The starting design is an 82-residue helical minibinder against a tail fiber assembly protein from Pseudomonadota.

Target sequence: MPDDFDGEPGKARYDGSQWVPYADLGAAKANNQATRDTLLVVAALRIAPLQDASDLGTATDADVATLKAWKQYRVAVSRVDLSSTDIMWPIPPA

Starting design: SERNRRNFRLRLELAKLIAEQLGDRETLARLKRGFSSNEQAIESMREIAEKAAREAKSPKVRAAAEILLRALRLAGLIPPPQ

Structure prediction before any mutation:
Amino acid sequence: MPDDFDGEPGKARYDGSQWVPYADLGAAKANNQATRDTLLVVAALRIAPLQDASDLGTATDADVATLKAWKQYRVAVSRVDLSSTDIMWPIPPA
Amino acid sequence: SERNRRNFRLRLELAKLIAEQLGDRETLARLKRGFSSNEQAIESMREIAEKAAREAKSPKVRAAAEILLRALRLAGLIPPPQ
């Protein structure tokens, strides 16, 4: 089984004095933004039916709790600082 | 790496949601069972995202498909679009 299949840049380049990791800062920011977008759209898809149940008055207590957890998660994801070198992504609800 | 494993699980979860929203029960079942290789998983994620981008009636589902395709391209797992 491959050790790493999701294709992160791992190549090195020469900067004139030493070998450094391939560090396309634009690509790194784009990858972090794609990760945040993925988390946000997952949350949106989880929220939509729970919000509908709430709007229709048919949400169970479990639905309400799950909806709140996903909304809290979505807010946390939206606030992630994409300029950080060590991003701590929020953990999604169970 | 842990980041790589997290990203794979995240992309696979999004693919399952897209399949569910599209009503593609066969693809959803296959995604849930898993794959014998990462390459097969990636191809299945690509296929459902491309199908949803073409066929989903919901703008939200089409947007989710494009987000998944972009994530796979930026990770170098599928080629860029023509």

The binder lays its first and fourth helices along a target helix. From helix 1, L10, L14 and L17 cover the target's T38, L39, V41, V42, L45 and R46, while E13 pairs with target R46. From helix 4, K60, A64, I67 and L74 follow the same helix from target L45 back to A30. Binder R3 and N4 reach the target's N-terminal loop.

All structures and binding changes here are computed, with outcomes reflecting how a predictive model rates each variant's interface, and nothing is measured. Each step makes substitutions in the baseline, the best binder so far.

## Step 1: N38S and E39K

Both binder residues sit in helix 3, without steady target contact. Replacing them is predicted to be harmless, and the baseline stays. In a shifted pose, S38 hydrogen-bonds to target D4 and rests against P2 and F5, while K39 stays free. Binder N4 loses its own bond to D4, so gains and losses may cancel.

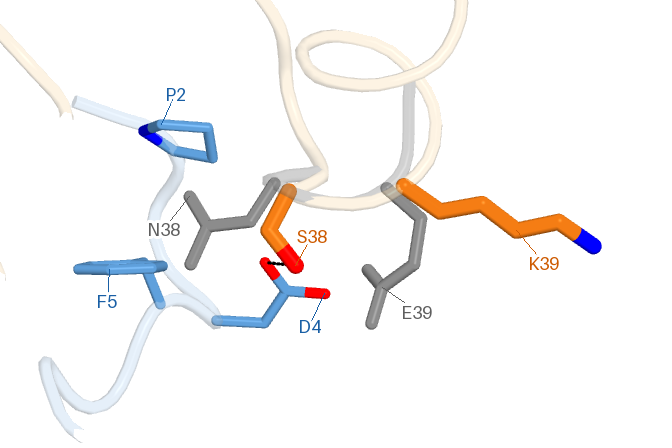
N38S and E39K near target P2, D4 and F5, with the old binder laid onto the new pose; old side chains are gray, new ones orange and target residues blue. Only one of the repeated predictions is pictured each time, with dashes for its possible hydrogen bonds; the description keeps to bonds found in a majority of the models.

## Step 2: N4R

Binder N4, early in helix 1, hydrogen-bonds to target D4 and lies against D6. With arginine there, computed binding is essentially unchanged. The pose shifts and R4 only grazes target P2 and F5, suggesting that the original hydrogen bond is dispensable.

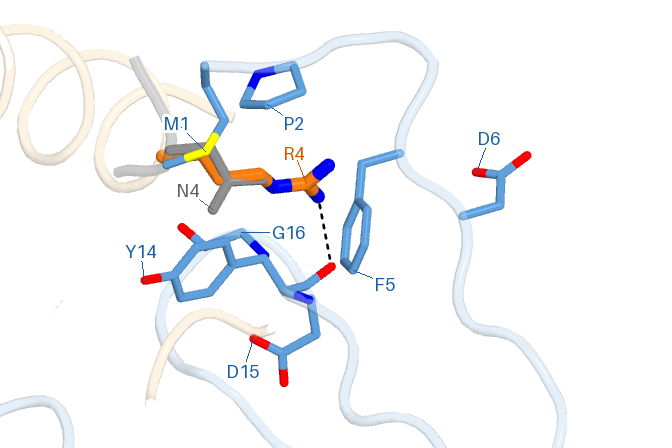
N4R with target residues including P2, F5 and D6.

## Step 3: L17I

Binder L17 lies against target V42, L45 and R46. Its isomer isoleucine ranks lower. I17 keeps all three partners, but the pose shifts: binder L10 gains target P92, while binder R6 and A64 lose target W89 and V41. Branching closer to the backbone may change how the helix seats.

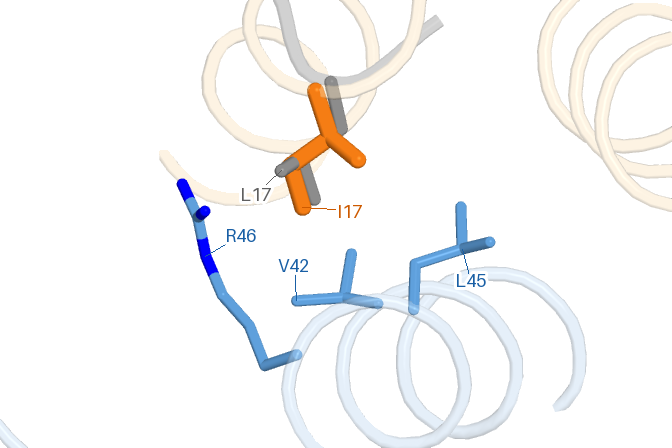
L17I with target V42, L45 and R46.

## Step 4: L17R

The same leucine, over target V42, L45 and R46, now becomes arginine. Computed binding goes down sharply. The model cannot place this binder reliably, so there are no new contacts to read. A positive charge probably suits neither the hydrophobic patch nor the nearby target R46.

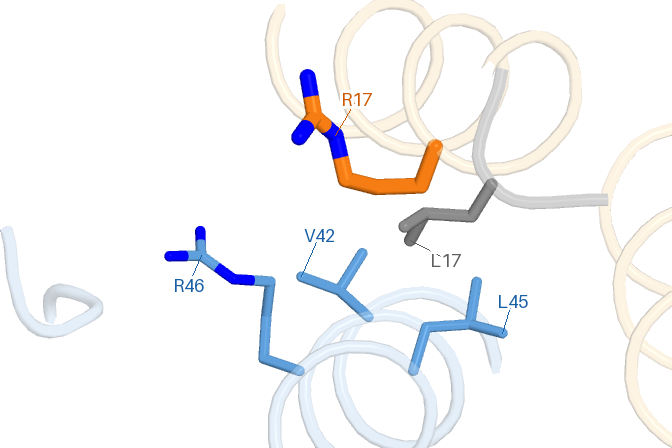
L17R with target V42, L45 and R46.

## Step 5: N4Y

Tyrosine replaces the binder asparagine that contacts target D4 and D6. This is computed to be unfavorable. Y4 merely brushes target D6. Arginine gave up the same hydrogen bond at no cost, so the contacts do not explain the difference.

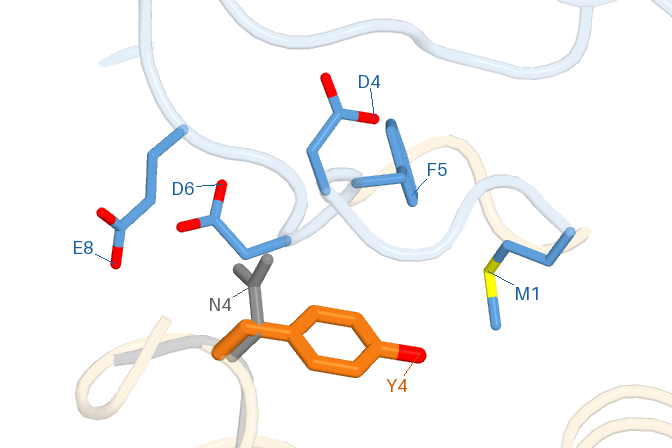
N4Y with target residues including D4, D6 and E8.

## Step 6: L14F

Binder L14 sits mid-interface among target T38, V41 and V42. Phenylalanine is predicted to be very harmful. No dependable pose emerges. The ring preserves hydrophobicity, so the likely trouble is its size and rigidity between closely packed helices.

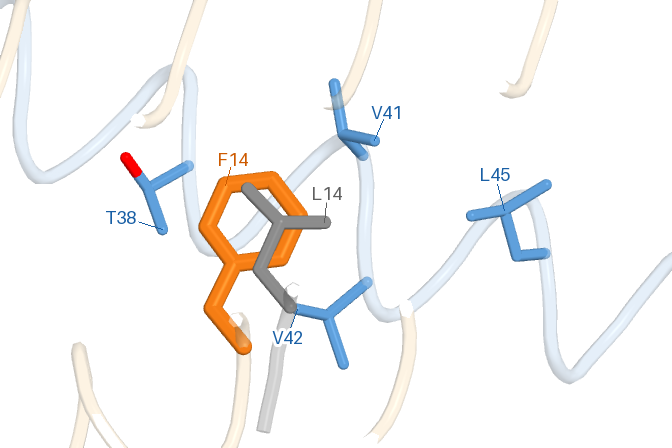
L14F with target T38, V41, V42 and L45.

## Step 7: L17Y and Q21E

Binder L17 covers target V42, L45 and R46, and Q21, a turn along, just reaches L45. The double variant ranks far lower. Its placement is uncertain. A bulky ring or a new charge could disturb this hydrophobic patch, but this step cannot separate them.

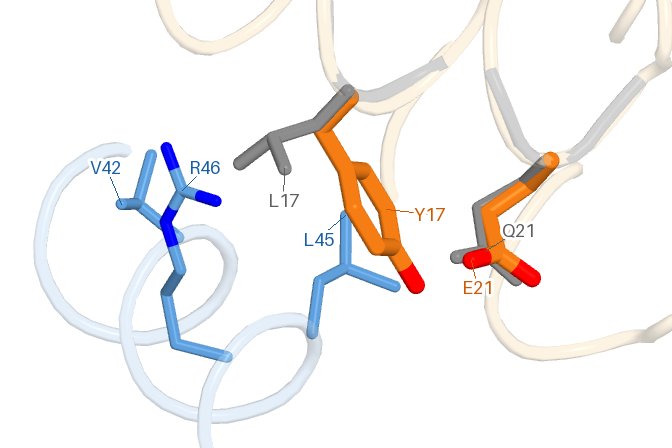
L17Y and Q21E, laid onto the earlier design's pose, with target V42, L45 and R46.

## Step 8: R11H

Binder R11, in helix 1, makes only glancing contact with target D6. Histidine leaves computed binding about level. H11 has no steady partner, and in the shifted pose binder N4 again loses its bond to target D4. Neither interaction seems to matter much.

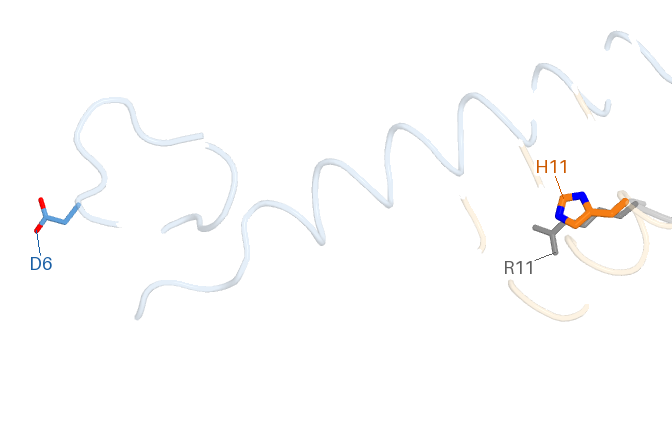
R11H with target D6.

## Step 9: R6N and N7D

In helix 1, binder R6 leans on target W89, while N7 skims target D6, E8 and T35. Together the substitutions lower computed binding. The pose shifts, N6 loses the tryptophan, and D7 only grazes target T35. Lost packing or added negative charge near an acidic loop could be responsible.

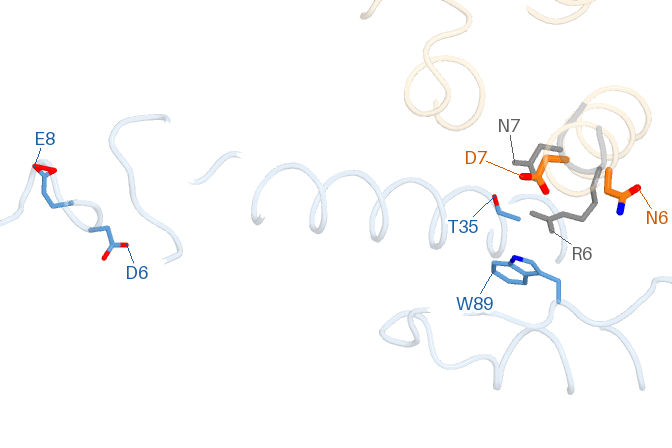
R6N and N7D with target D6, E8, T35 and W89.

## Step 10: I67V

Binder I67, in helix 4, sits against target D37, T38 and V41. Valine ranks higher, and this variant becomes the baseline. V67 keeps all three partners with one carbon fewer, although binder N4 loses its bond to target D4. The contacts offer no clear cause; perhaps the smaller side chain fits more comfortably.

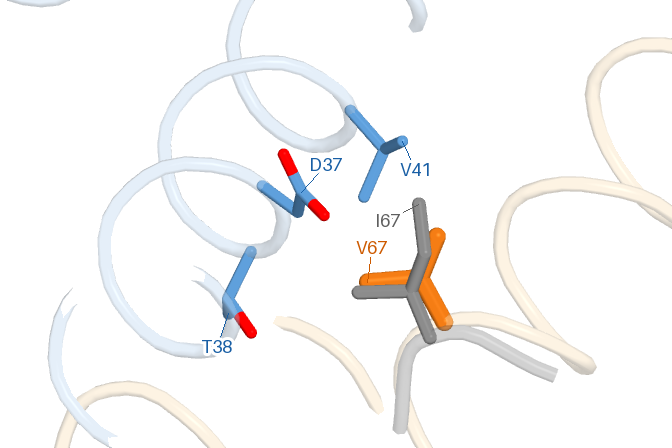
I67V with target D37, T38 and V41.

## Step 11: V67I and L74Q

Binder V67, against target D37, T38 and V41, reverts to isoleucine, while L74, on target A30, becomes glutamine. The pair is computed to be strongly unfavorable. In a shifted pose, I67 misses target T38 and Q74 moves to target A34. Undoing the previous gain probably contributes, and a polar amide may suit these alanines poorly.

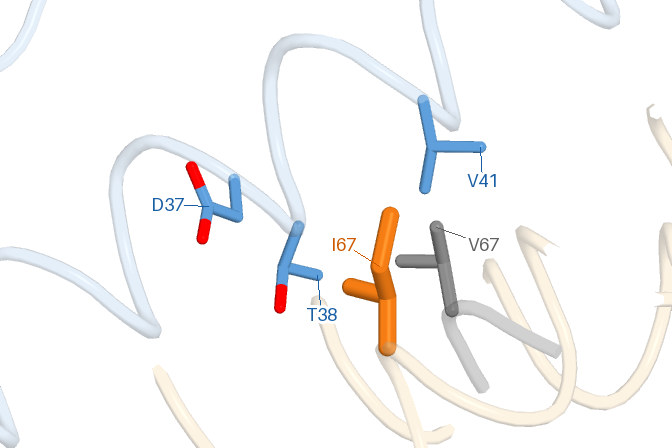
V67I with target D37, T38 and V41.

## Step 12: N4D and V67T

In the baseline, binder N4 scarcely reaches target D4, and V67 contacts target D37, T38 and V41. With both replaced, computed binding goes down. The pose shifts, binder D4 lies near the like-charged target E8, and T67 loses target T38. Repulsion or a hydroxyl in place of a methyl may outweigh a new salt bridge between binder R70 and target D37.

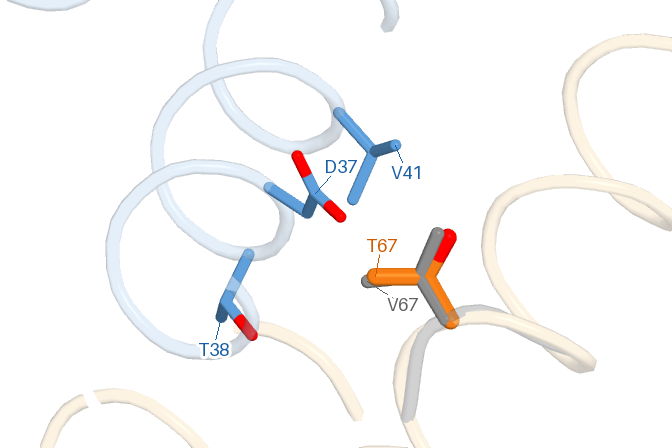
V67T with target D37, T38 and V41, the old binder laid onto the new pose.

## Step 13: A63R and L74V

Both positions lie in helix 4, where binder A63 has no steady partner and L74 touches target A30. The combination is predicted to be helpful, and both substitutions enter the baseline. The pose shifts, with R63 lightly meeting target D37 and V41. V74 contacts target A30 and N31, and its backbone hydrogen-bonds to target Y22. A shorter side chain may let the helix end approach more closely, though neither substitution can take sole credit.

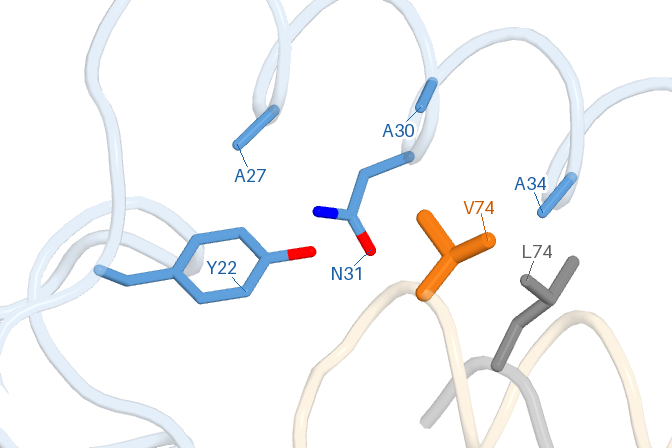
L74V with target Y22, A27, A30, N31 and A34.

## Step 14: K60V

Binder K60, in helix 4, now rests on target L45 and A48. Valine ranks about the same, so lysine stays. V60 keeps L45 but loses A48, which suggests that a little nonpolar contact suffices and the charge is optional.

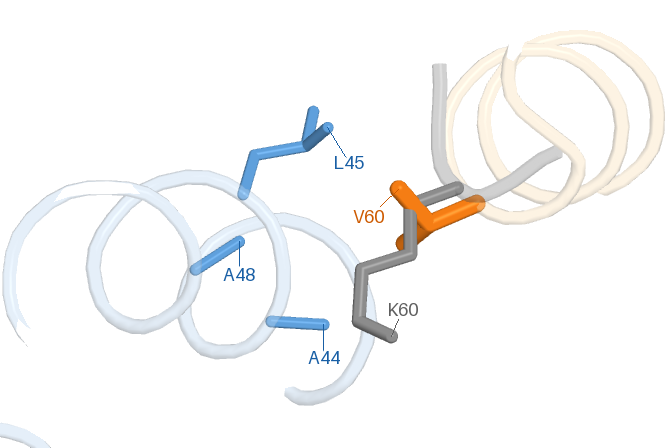
K60V with target A44, L45 and A48.

## Step 15: E39P and A64V

Binder E39 hardly touches target M1, whereas A64 sits directly against target V41. Computed binding falls steeply. P39 makes no steady contact, V64 moves to target T38 and V42, and binder L14 loses all three partners. New contacts from binder R3 and R6 to target D86, M88 and I91 do not compensate. Valine may wedge the helices apart, or proline may distort helix 3.

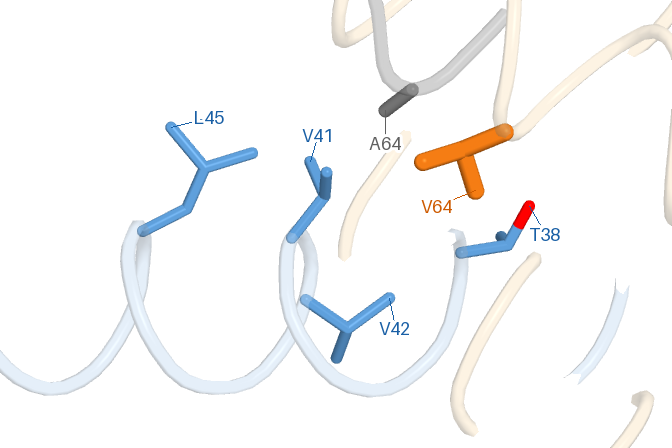
A64V with target T38, V41, V42 and L45.

## Step 16: E43R and K60V

Binder E43, in helix 3, has no steady target partner, and K60 contacts target L45 and A48. The pair is predicted to be harmless, and the baseline stays. R43 remains free, V60 again keeps only target L45, and binder L17 loses target R46. The charge reversal probably lies too far from the interface to matter.

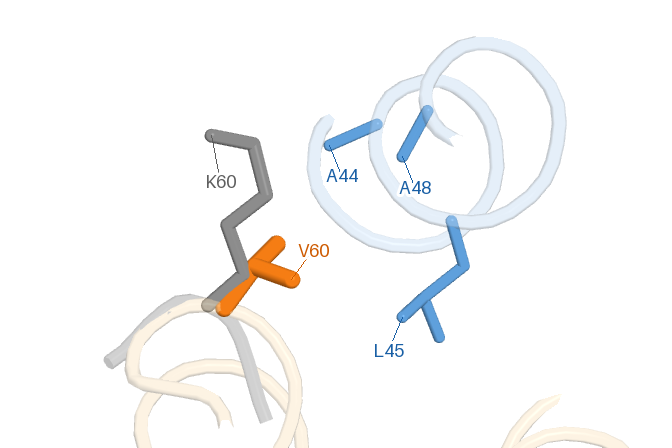
K60V with target A44, L45 and A48.

## Step 17: L17Y

Binder L17, now against target V42 and R46, becomes tyrosine with no accompanying change. This variant ranks far lower. Again no reliable pose is found. The ring probably does not fit, and it could account for step 7 without any effect from Q21E.

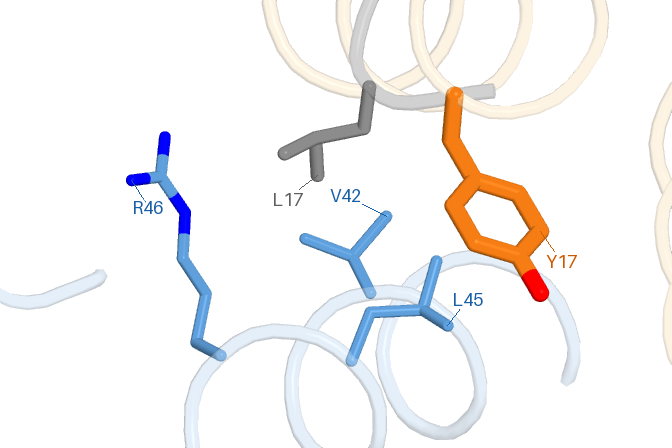
L17Y with target V42, L45 and R46.

## What this target wants

The best design carries A63R, I67V and L74V. It ranks far higher than the start, with a confidently predicted interface.

Final design: SERNRRNFRLRLELAKLIAEQLGDRETLARLKRGFSSNEQAIESMREIAEKAAREAKSPKVRRAAEVLLRALRVAGLIPPPQ

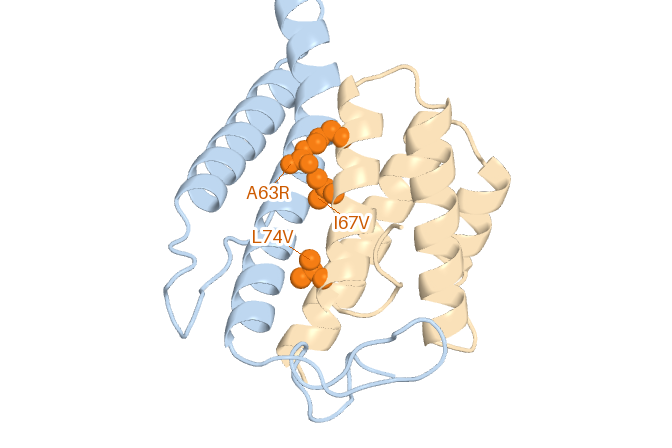
The final complex, with the target pale blue, the binder pale orange and side chains that differ from the start as orange spheres.

The predictions favor compact aliphatic side chains along the target helix. Binder L10, L14 and L17 cover target T38, L39, V41, V42 and R46, and leucine outranks every alternative tried at 14 and 17. On helix 4, they favor valine at 67 and, on evidence from paired substitutions, alanine at 64 and valine at 74 alongside R63. At the edges, binder R6 rests on target W89, the G76 backbone bonds to target Y14, and L77 meets target W19. Binder positions 11, 38, 43 and 60 tolerate the changes tried.

The predictions argue against aromatic rings at binder positions 4, 14 and 17, and against arginine or isoleucine at 17. More tentatively, they disfavor polar residues at 67 and 74, proline in helix 3, and acidic side chains facing the target's N-terminal loop.